A tyrosine stands out at this site on the DUF503 domain-containing protein from Synergistales: it is the only aromatic residue on a surface of β-strands and flanking loops.

Target: MTGVPKIFLAITLMTIRIPSAGSLKDRRHVVKSLIDLLRKRLNVSVSDLGPDNTWDLAYIAVASVTSSAKEAESLLDAVERSVLSAEAKNGFEIINFDREVEYYGQIKG

Starting 78-residue minibinder: SEVEAEIEREYDKMEEELKKKASPTLVKIFETLREYFLKEAKEAGTPAAFRLVFVIMTAIYKRLMELAKEEQEEAAKQ

The two are predicted to dock like this:
């Protein structure tokens, strides 16, 4: 029987501040640029989690699925490097990365 | 909520596409994880929780579609 594919979920939640933002429009522009950069450079799903009513703060989730824990960790390292390298140019400040790799090996086909 | 309804519509679209292209095994994985994560988001009940689950399920969907393509390519070689 062909084996069930291995599902390693790689997740990072990043907290950023946007000190130069003076409006929700400014926030949206900065966040969109970061999201577009990540989607373009990496095979990841990315979303702005909010808060919707604060213009100098964003929680951004990044997720991907890989076939091994090693690939998952390497991907999350690449996400962090990409974000840190873009920090000064794009007008945001990284406060924190919370990352996790989860294995879903109990799903039977 | 409006966010919840939008996400469930997107999941229905993803599931329909998987059913067209992927083996039953891959579809079952998607359905199982969709049920699991959607339950978690409903228990939290916030827009942020639904957005997080959507990011996760989008990543899962993308991977399952890649695997479906590999399955089709392997079948064509035989």
């Amino acid at each position: 029987m062909t084996g069930v594919p291995k599902i390693f979920l790689a997740i990072t939640l990043m907290t950023i501040r946007i000190p130069s933002a003076g409006s929700l429009k400014d926030r949206r522009h900065v966040v969109k640029s970061l999201i577009d950069l990540l989607r373009k450079r990496l095979n990841v799903s990315v979303s702005d989690l909010g808060p919707d009513n604060t213009w100098d703060l964003a929680y951004i989730a990044v997720a991907s699925v890989t076939s091994s824990a090693k690939e998952a960790e390497s991907l999350l390292d690449a996400v962090e490097r990409s974000v840190l390298s873009a920090e000064a140019k794009n007008g945001f400040e990284i406060i924190n990365f919370d990352r996790e790799v989860e294995y879903y090996g109990q799903i039977k086909g | 909520s409006e966010v919840e309804a939008e996400i469930e519509r997107e999941y229905d679209k993803m599931e329909e596409e998987l059913k067209k292209k992927a083996s039953p095994t891959l579809v079952k994985i998607f359905e199982t994880l969709r049920e699991y994560f959607l339950k978690e988001a409903k228990e939290a009940g916030t827009p942020a929780a639904f957005r997080l689950v959507f990011v996760i399920m989008t990543a899962i969907y993308k991977r399952l579609m890649e695997l479906a393509k590999e399955e089709q390519e392997e079948a064509a070689k035989q």

All structures and binding outcomes here are computational estimates, and none has been measured.

The binder's helix 3 lies against the strands, while helix 2 meets target Pro5, Tyr104 and Ile107. Each trial modifies the baseline, meaning the best design so far. Residues belong to the binder unless marked as the target's.

## Trial 1: positions 51 and 56

Arg51→Lys with Ile56→Met produces looser predicted binding than the baseline. On helix 3, lysine keeps arginine's packing against target Leu49 but loses its salt bridge to target Asp52. Methionine, like isoleucine, covers target Leu9 and Ile11. Either substitution could be responsible, and neither is kept.

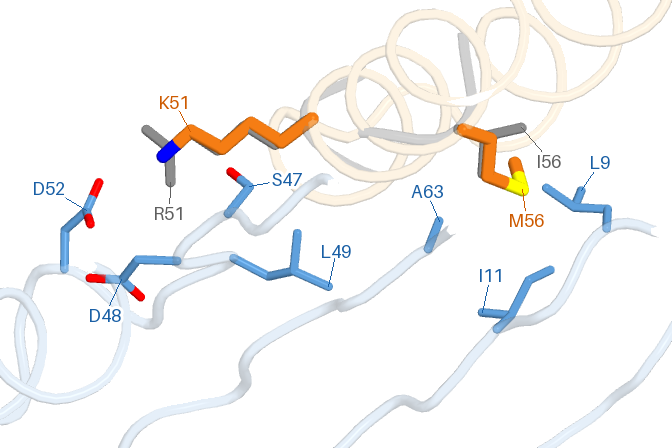
Arg51→Lys and Ile56→Met near target Leu9, Ile11, Leu49 and Asp52, with old side chains gray, new ones orange and target residues blue. In every panel, a dashed line is a polar contact in that particular model; some don't hold up in repeat predictions, and the text doesn't count them.

## Trial 2: positions 37 and 58

Phe37→Met with Thr58→Lys is a large loss for predicted binding. In the baseline, Phe37 on helix 2 rests against target Tyr104, and Thr58 on helix 3 against target Ser45. The variant cannot be placed reliably, so lost aromatic packing and crowding by lysine are only possibilities.

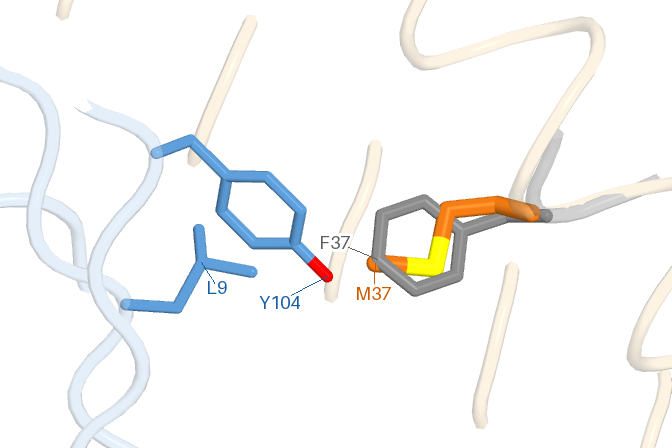
Phe37→Met near target Leu9 and Tyr104.

## Trial 3: positions 62 and 67

Checked in silico, Lys62→Arg with Leu67→Val looks like a wash. Lysine only grazes the target, whereas arginine hydrogen-bonds to target Asn43, and valine preserves the contact with target Pro5. Val55 loses target Ala61. The new bond brings no net benefit, so the baseline stays.

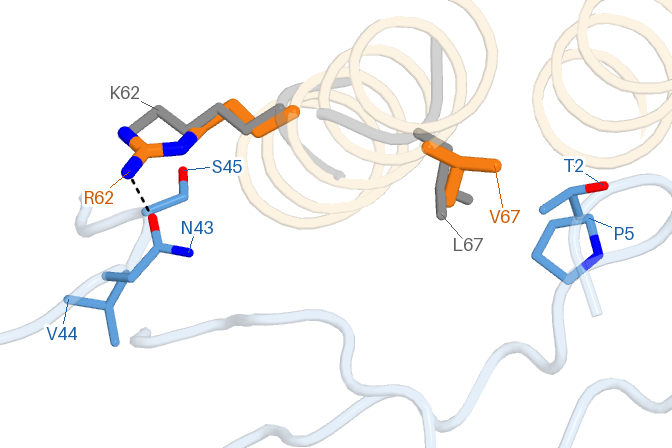
Lys62→Arg and Leu67→Val near target Pro5 and Asn43.

## Trial 4: positions 58 and 59

Compared with the baseline, Thr58→His with Ala59→Leu gives much looser modelled binding. Ala59 sits against target Ala63 and Ser64, beside Thr58 on target Ser45. Larger side chains may hold the helix off the strands, though there is no trustworthy pose to confirm it.

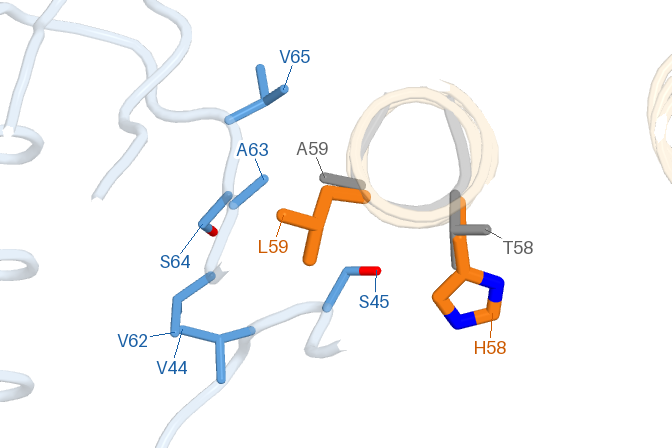
Thr58→His and Ala59→Leu laid onto the baseline pose, near target Ser45, Ala63 and Ser64.

## Trial 5: positions 48 and 51

Ala48→Pro with Arg51→Lys is predicted to be binding-neutral. Position 48 only brushes target Leu49 either way. The salt bridge to target Asp52 disappears again, along with some packing by Leu33, Leu52 and Val55. That bridge seems dispensable here, hinting that methionine contributes to the loss in trial 1, unless proline compensates. The baseline stands.

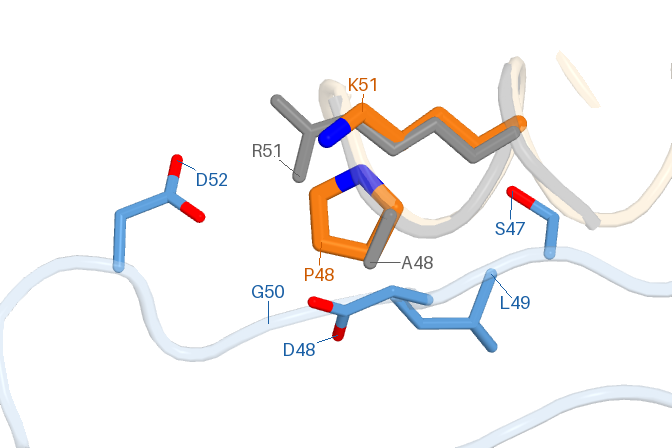
Ala48→Pro and Arg51→Lys near target Leu49 and Asp52.

## Trial 6: positions 51 and 52

Arg51→Tyr with Leu52→Phe looks like a downgrade in silico. Both original side chains lie against target Leu49, and arginine also pairs with target Asp52. Two rigid rings may fit this spot poorly, but the variant's placement is uncertain.

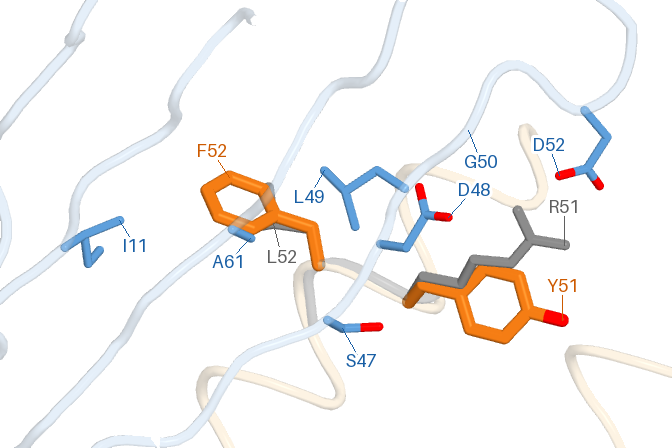
Arg51→Tyr and Leu52→Phe near target Ile11, Leu49 and Asp52.

## Trial 7: positions 56 and 63

Ile56→Lys with Arg63→Tyr produces much tighter predicted binding than the baseline. Lysine's hydrocarbon stem retains the packing on target Leu9 and Ile11, while its charged tip adds a salt bridge to target Glu102. Tyrosine keeps arginine's contact with target Val65, adds target Ile7 and hydrogen-bonds to the backbone of target Lys6.

Both plausibly suit a greasy patch with a polar partner at its edge, although their contributions cannot be separated. Nearby, Val55 trades target Ala61 for target Val46, and Ile60 leaves target Val65. Both substitutions enter the baseline.

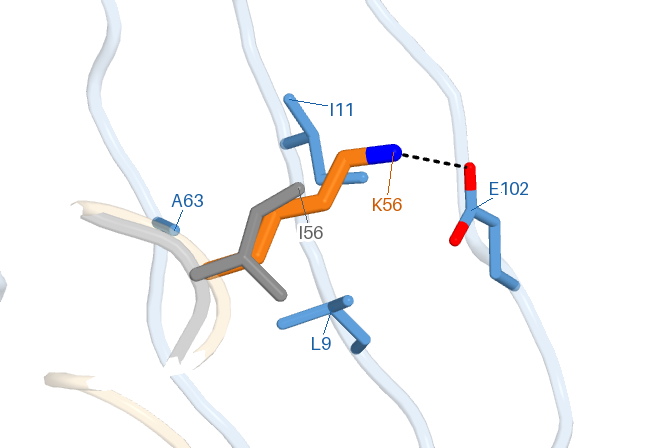
Ile56→Lys near target Leu9, Ile11 and Glu102.

## Trial 8: positions 52 and 67

Leu52→Val with Leu67→Met is a large loss for computed binding. Position 52 still touches target Leu49, position 67 still touches target Pro5, and packing elsewhere shifts, with some gains. The contacts do not explain the drop.

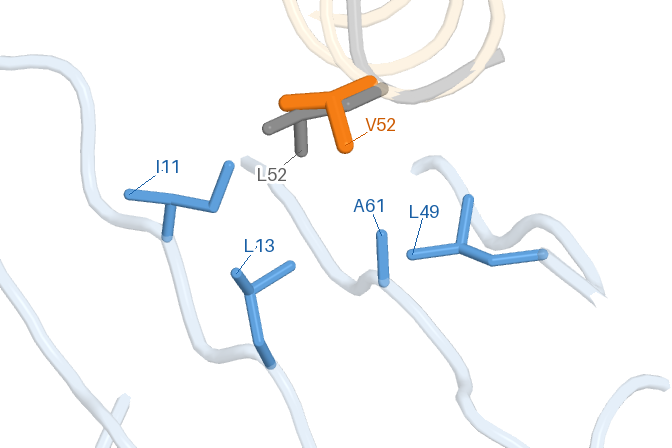
Leu52→Val near target Ile11, Leu13, Leu49 and Ala61.

## Trial 9: positions 7 and 63

In silico, Ile7→Val with Tyr63→Gly looks like a major downgrade. Binder position 7, on helix 1, has no lasting target contact either way. Glycine gives up tyrosine's packing and hydrogen bond, hardly reaching target Val65, and Lys56 loses its salt bridge. Removing the ring is the likelier cause, perhaps compounded by glycine's weak helix preference.

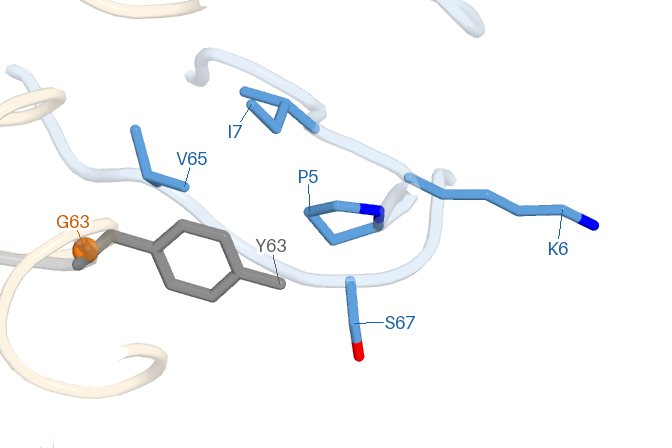
Tyr63→Gly near target Lys6, Ile7 and Val65.

## Trial 10: positions 51 and 55

Against the baseline, Arg51→Glu with Val55→Ala gives far looser predicted binding. Arginine here packs against target Leu49, hydrogen-bonds to its backbone and pairs with target Asp52; glutamate merely skims the area. Alanine retains the backbone hydrogen bond to target Ser45 but sheds valine's packing along target Ser45 to Ser47. Charge repulsion and lost packing could both matter.

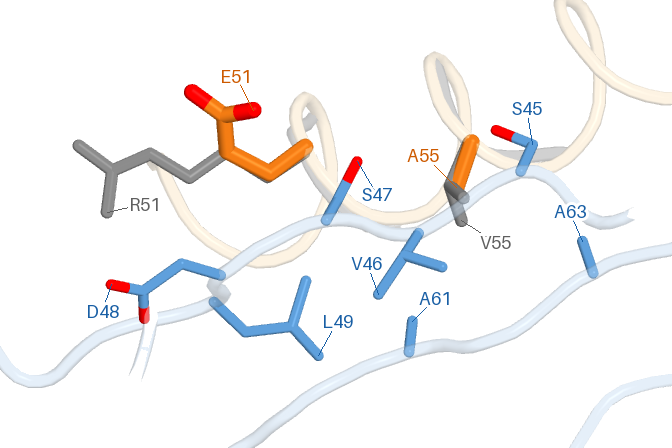
Arg51→Glu and Val55→Ala near target Ser45, Val46, Ser47, Asp48 and Leu49.

## Trial 11: positions 52 and 59

Leu52→Phe with Ala59→Asn is a heavy loss for modelled binding. The baseline contacts, Leu52 on target Leu49 and Ala59 on target Ala63 and Ser64, give way to an uncertain pose. Both replacements are larger, so crowding is a reasonable guess.

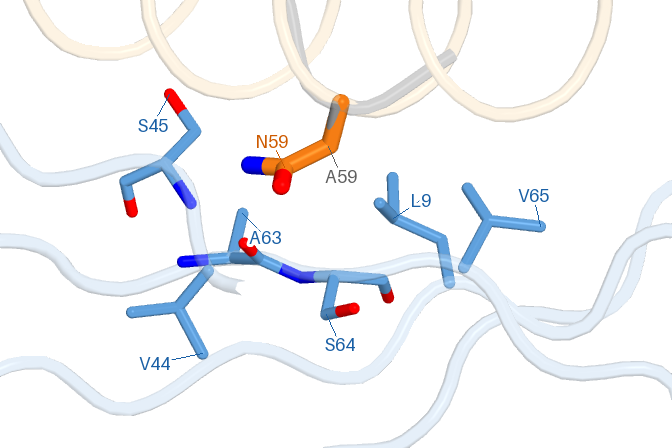
Ala59→Asn laid onto the baseline pose, near target Ala63, Ser64 and Val65.

## Trial 12: positions 26 and 52

Checked computationally, Leu26→Tyr with Leu52→Ile looks like a downgrade. Tyrosine on helix 2 still meets target Pro5, isoleucine still meets target Leu49, and Tyr63 gains target Thr66, so the contacts offer no explanation. Together with trial 8, this may reflect a cost of β-branching at helical position 52.

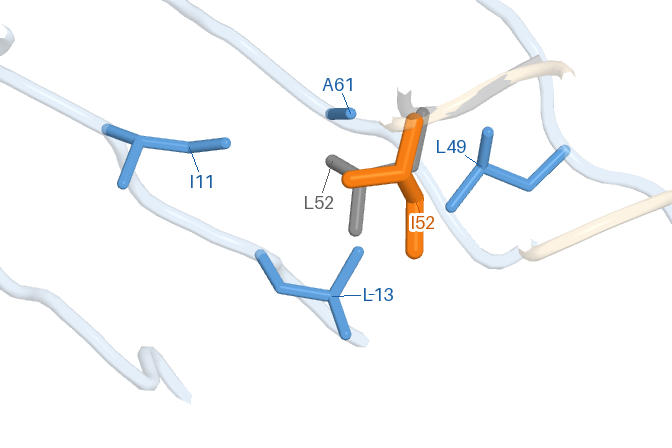
Leu52→Ile near target Ile11, Leu13, Leu49 and Ala61.

## Trial 13: positions 51 and 59

Arg51→Leu with Ala59→Leu is expected to bind far more loosely than the baseline. Leucine cannot reproduce arginine's polar bonds to target Leu49 and Asp52, and no dependable pose emerges. As in trials 4 and 11, this suggests little room at position 59, though each case includes a second substitution.

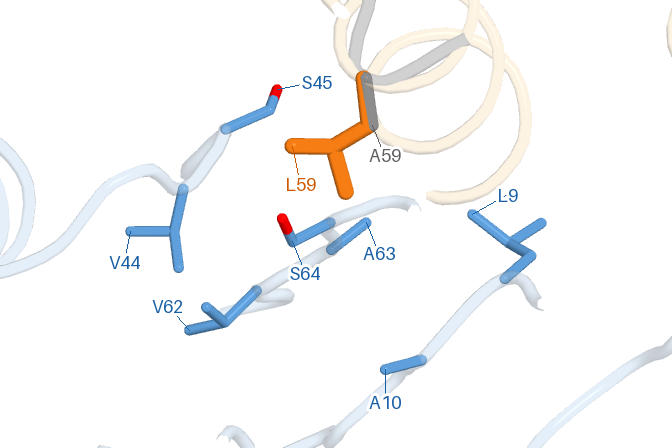
Ala59→Leu laid onto the baseline pose, near target Ser45, Ala63 and Ser64.

## Trial 14: positions 29 and 56

Ile29→Tyr with Lys56→His is a large predicted loss for binding. Position 29 shifts from target Pro5 to target Val4 and Ile7, and hydrogen-bonds to the backbone of target Tyr104. Histidine stays on target Leu9 and Ile11 but, being shorter and mostly uncharged, makes no salt bridge to target Glu102. Tyr63 also loses its hydrogen bond. These losses may outweigh the new contacts.

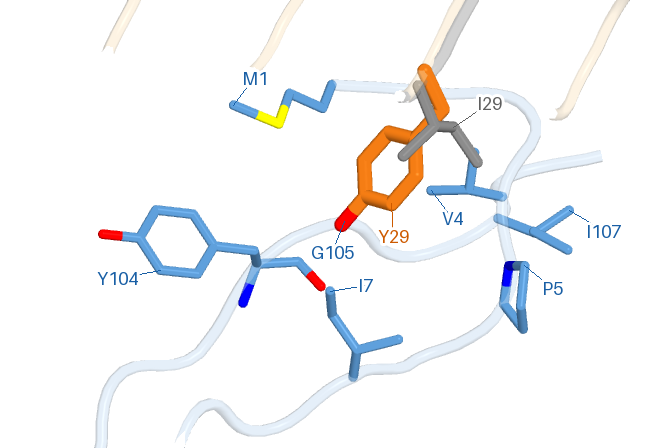
Ile29→Tyr near target Val4, Pro5, Ile7 and Tyr104.

## Trial 15: positions 29 and 38

Ile29→Thr with Leu38→Met looks like an upgrade in silico. On helix 2, the smaller threonine keeps the contact with target Pro5, while position 38 has no steady partner on the target before or after. Thr25 gains target Val4 and Ile60 gains target Ile7, although Tyr63 loses its hydrogen bond. The helices may settle better, but neither substitution can be credited alone. Both join the baseline.

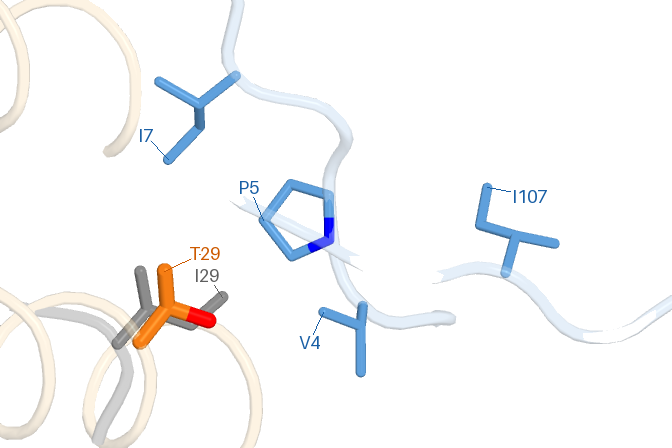
Ile29→Thr near target Val4, Pro5 and Ile7.

## Trial 16: positions 51 and 63

Relative to the baseline, Arg51→Asn with Tyr63→Glu produces much looser computed binding. Asparagine loses arginine's salt bridge and backbone hydrogen bond, scarcely reaching target Leu49. Glutamate holds target Val65 but loses target Ile7. Shorter reach at one end and a charge on hydrophobic surface at the other may both hurt.

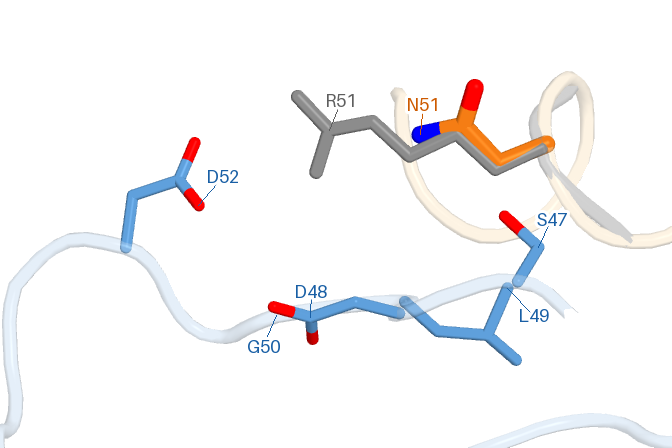
Arg51→Asn near target Asp48, Leu49 and Asp52.

## Trial 17: positions 25 and 28

Thr25→Val with Lys28→Glu is binding-neutral in the prediction. Valine keeps target Val4 and adds target Gly3, while the charge reversal at 28 stays out of steady contact. Extra packing on this terminal loop appears to buy little, and neither substitution is kept.

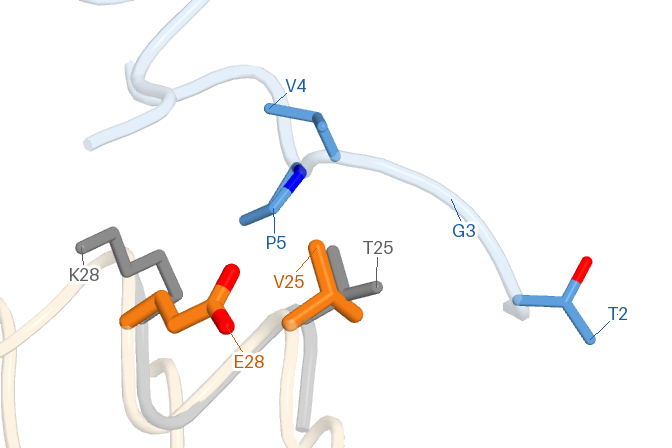
Thr25→Val and Lys28→Glu with target Gly3, Val4 and Pro5.

## Trial 18: positions 28 and 62

In silico, Lys28→Glu with Lys62→Asn looks like a wash. Position 28 again has no stable target contact, and asparagine gives up only a glancing touch on target Val44. Both positions seem peripheral, and the baseline is unchanged.

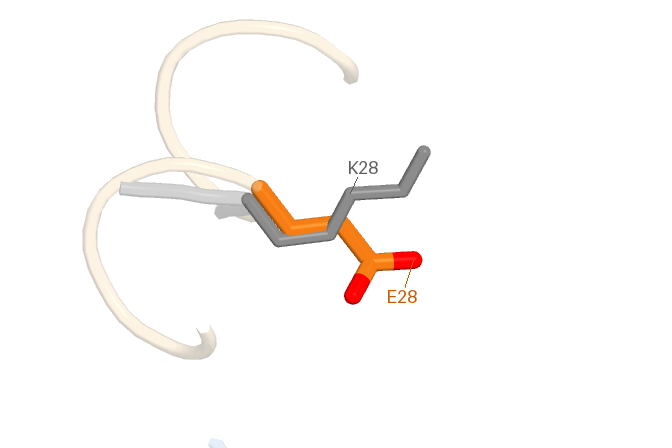
Lys28→Glu, with no target residue close enough to draw.

## Trial 19: positions 36 and 71

Tyr36→Phe with Glu71→Gln gives predicted binding about equivalent to the baseline. The ring still rests on target Tyr104, suggesting that the binder's hydroxyl is unnecessary, and position 71 loses only a faint contact with target Thr2. Helix 2 lets go of target Val4 and Pro5, while Leu26 gains target Ile107 and Tyr63 recovers its hydrogen bond. Neither substitution is kept.

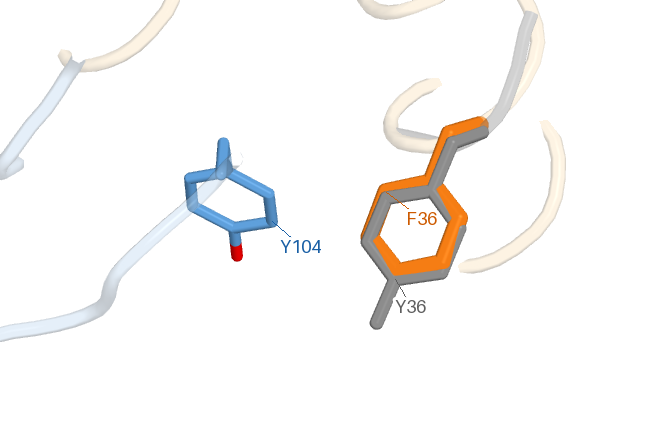
Tyr36→Phe beside target Tyr104.

## What the target wants

The best design comes from trial 15. It carries Ile29→Thr, Leu38→Met, Ile56→Lys and Arg63→Tyr, and has a confidently modelled interface with far better predicted binding than the start.

Final sequence: SEVEAEIEREYDKMEEELKKKASPTLVKTFETLREYFMKEAKEAGTPAAFRLVFVKMTAIYKYLMELAKEEQEEAAKQ

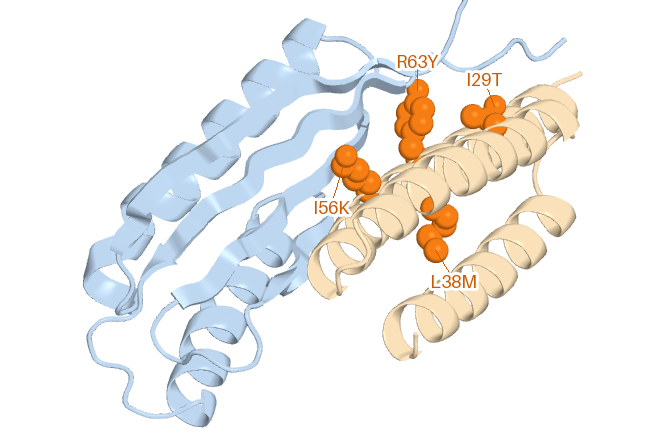
The final complex, with the target pale blue, the binder pale orange and side chains that differ from the start as orange spheres.

Because substitutions come in pairs, single-position preferences remain inferences. The predictions favor a helix 3 whose side chains combine packing with polar reach: Lys56 across target Leu9 and Ile11 to target Glu102, Tyr63 on target Ile7 and Val65, and a long, positive residue at 51 by target Leu49 and Asp52. Between them, they favor keeping Leu52 and the compact Val55, Thr58 and Ala59. On helix 2, they favor aromatics at 36 and 37 against target Tyr104, and Leu26 and a modestly sized residue at 29 against target Pro5.

Positions 28, 62 and 71 look tolerant. The predictions argue against added bulk at 58 or 59, β-branched or aromatic residues at 52, neutral or acidic residues at 51, and giving up the charge at 56 or the ring at 63.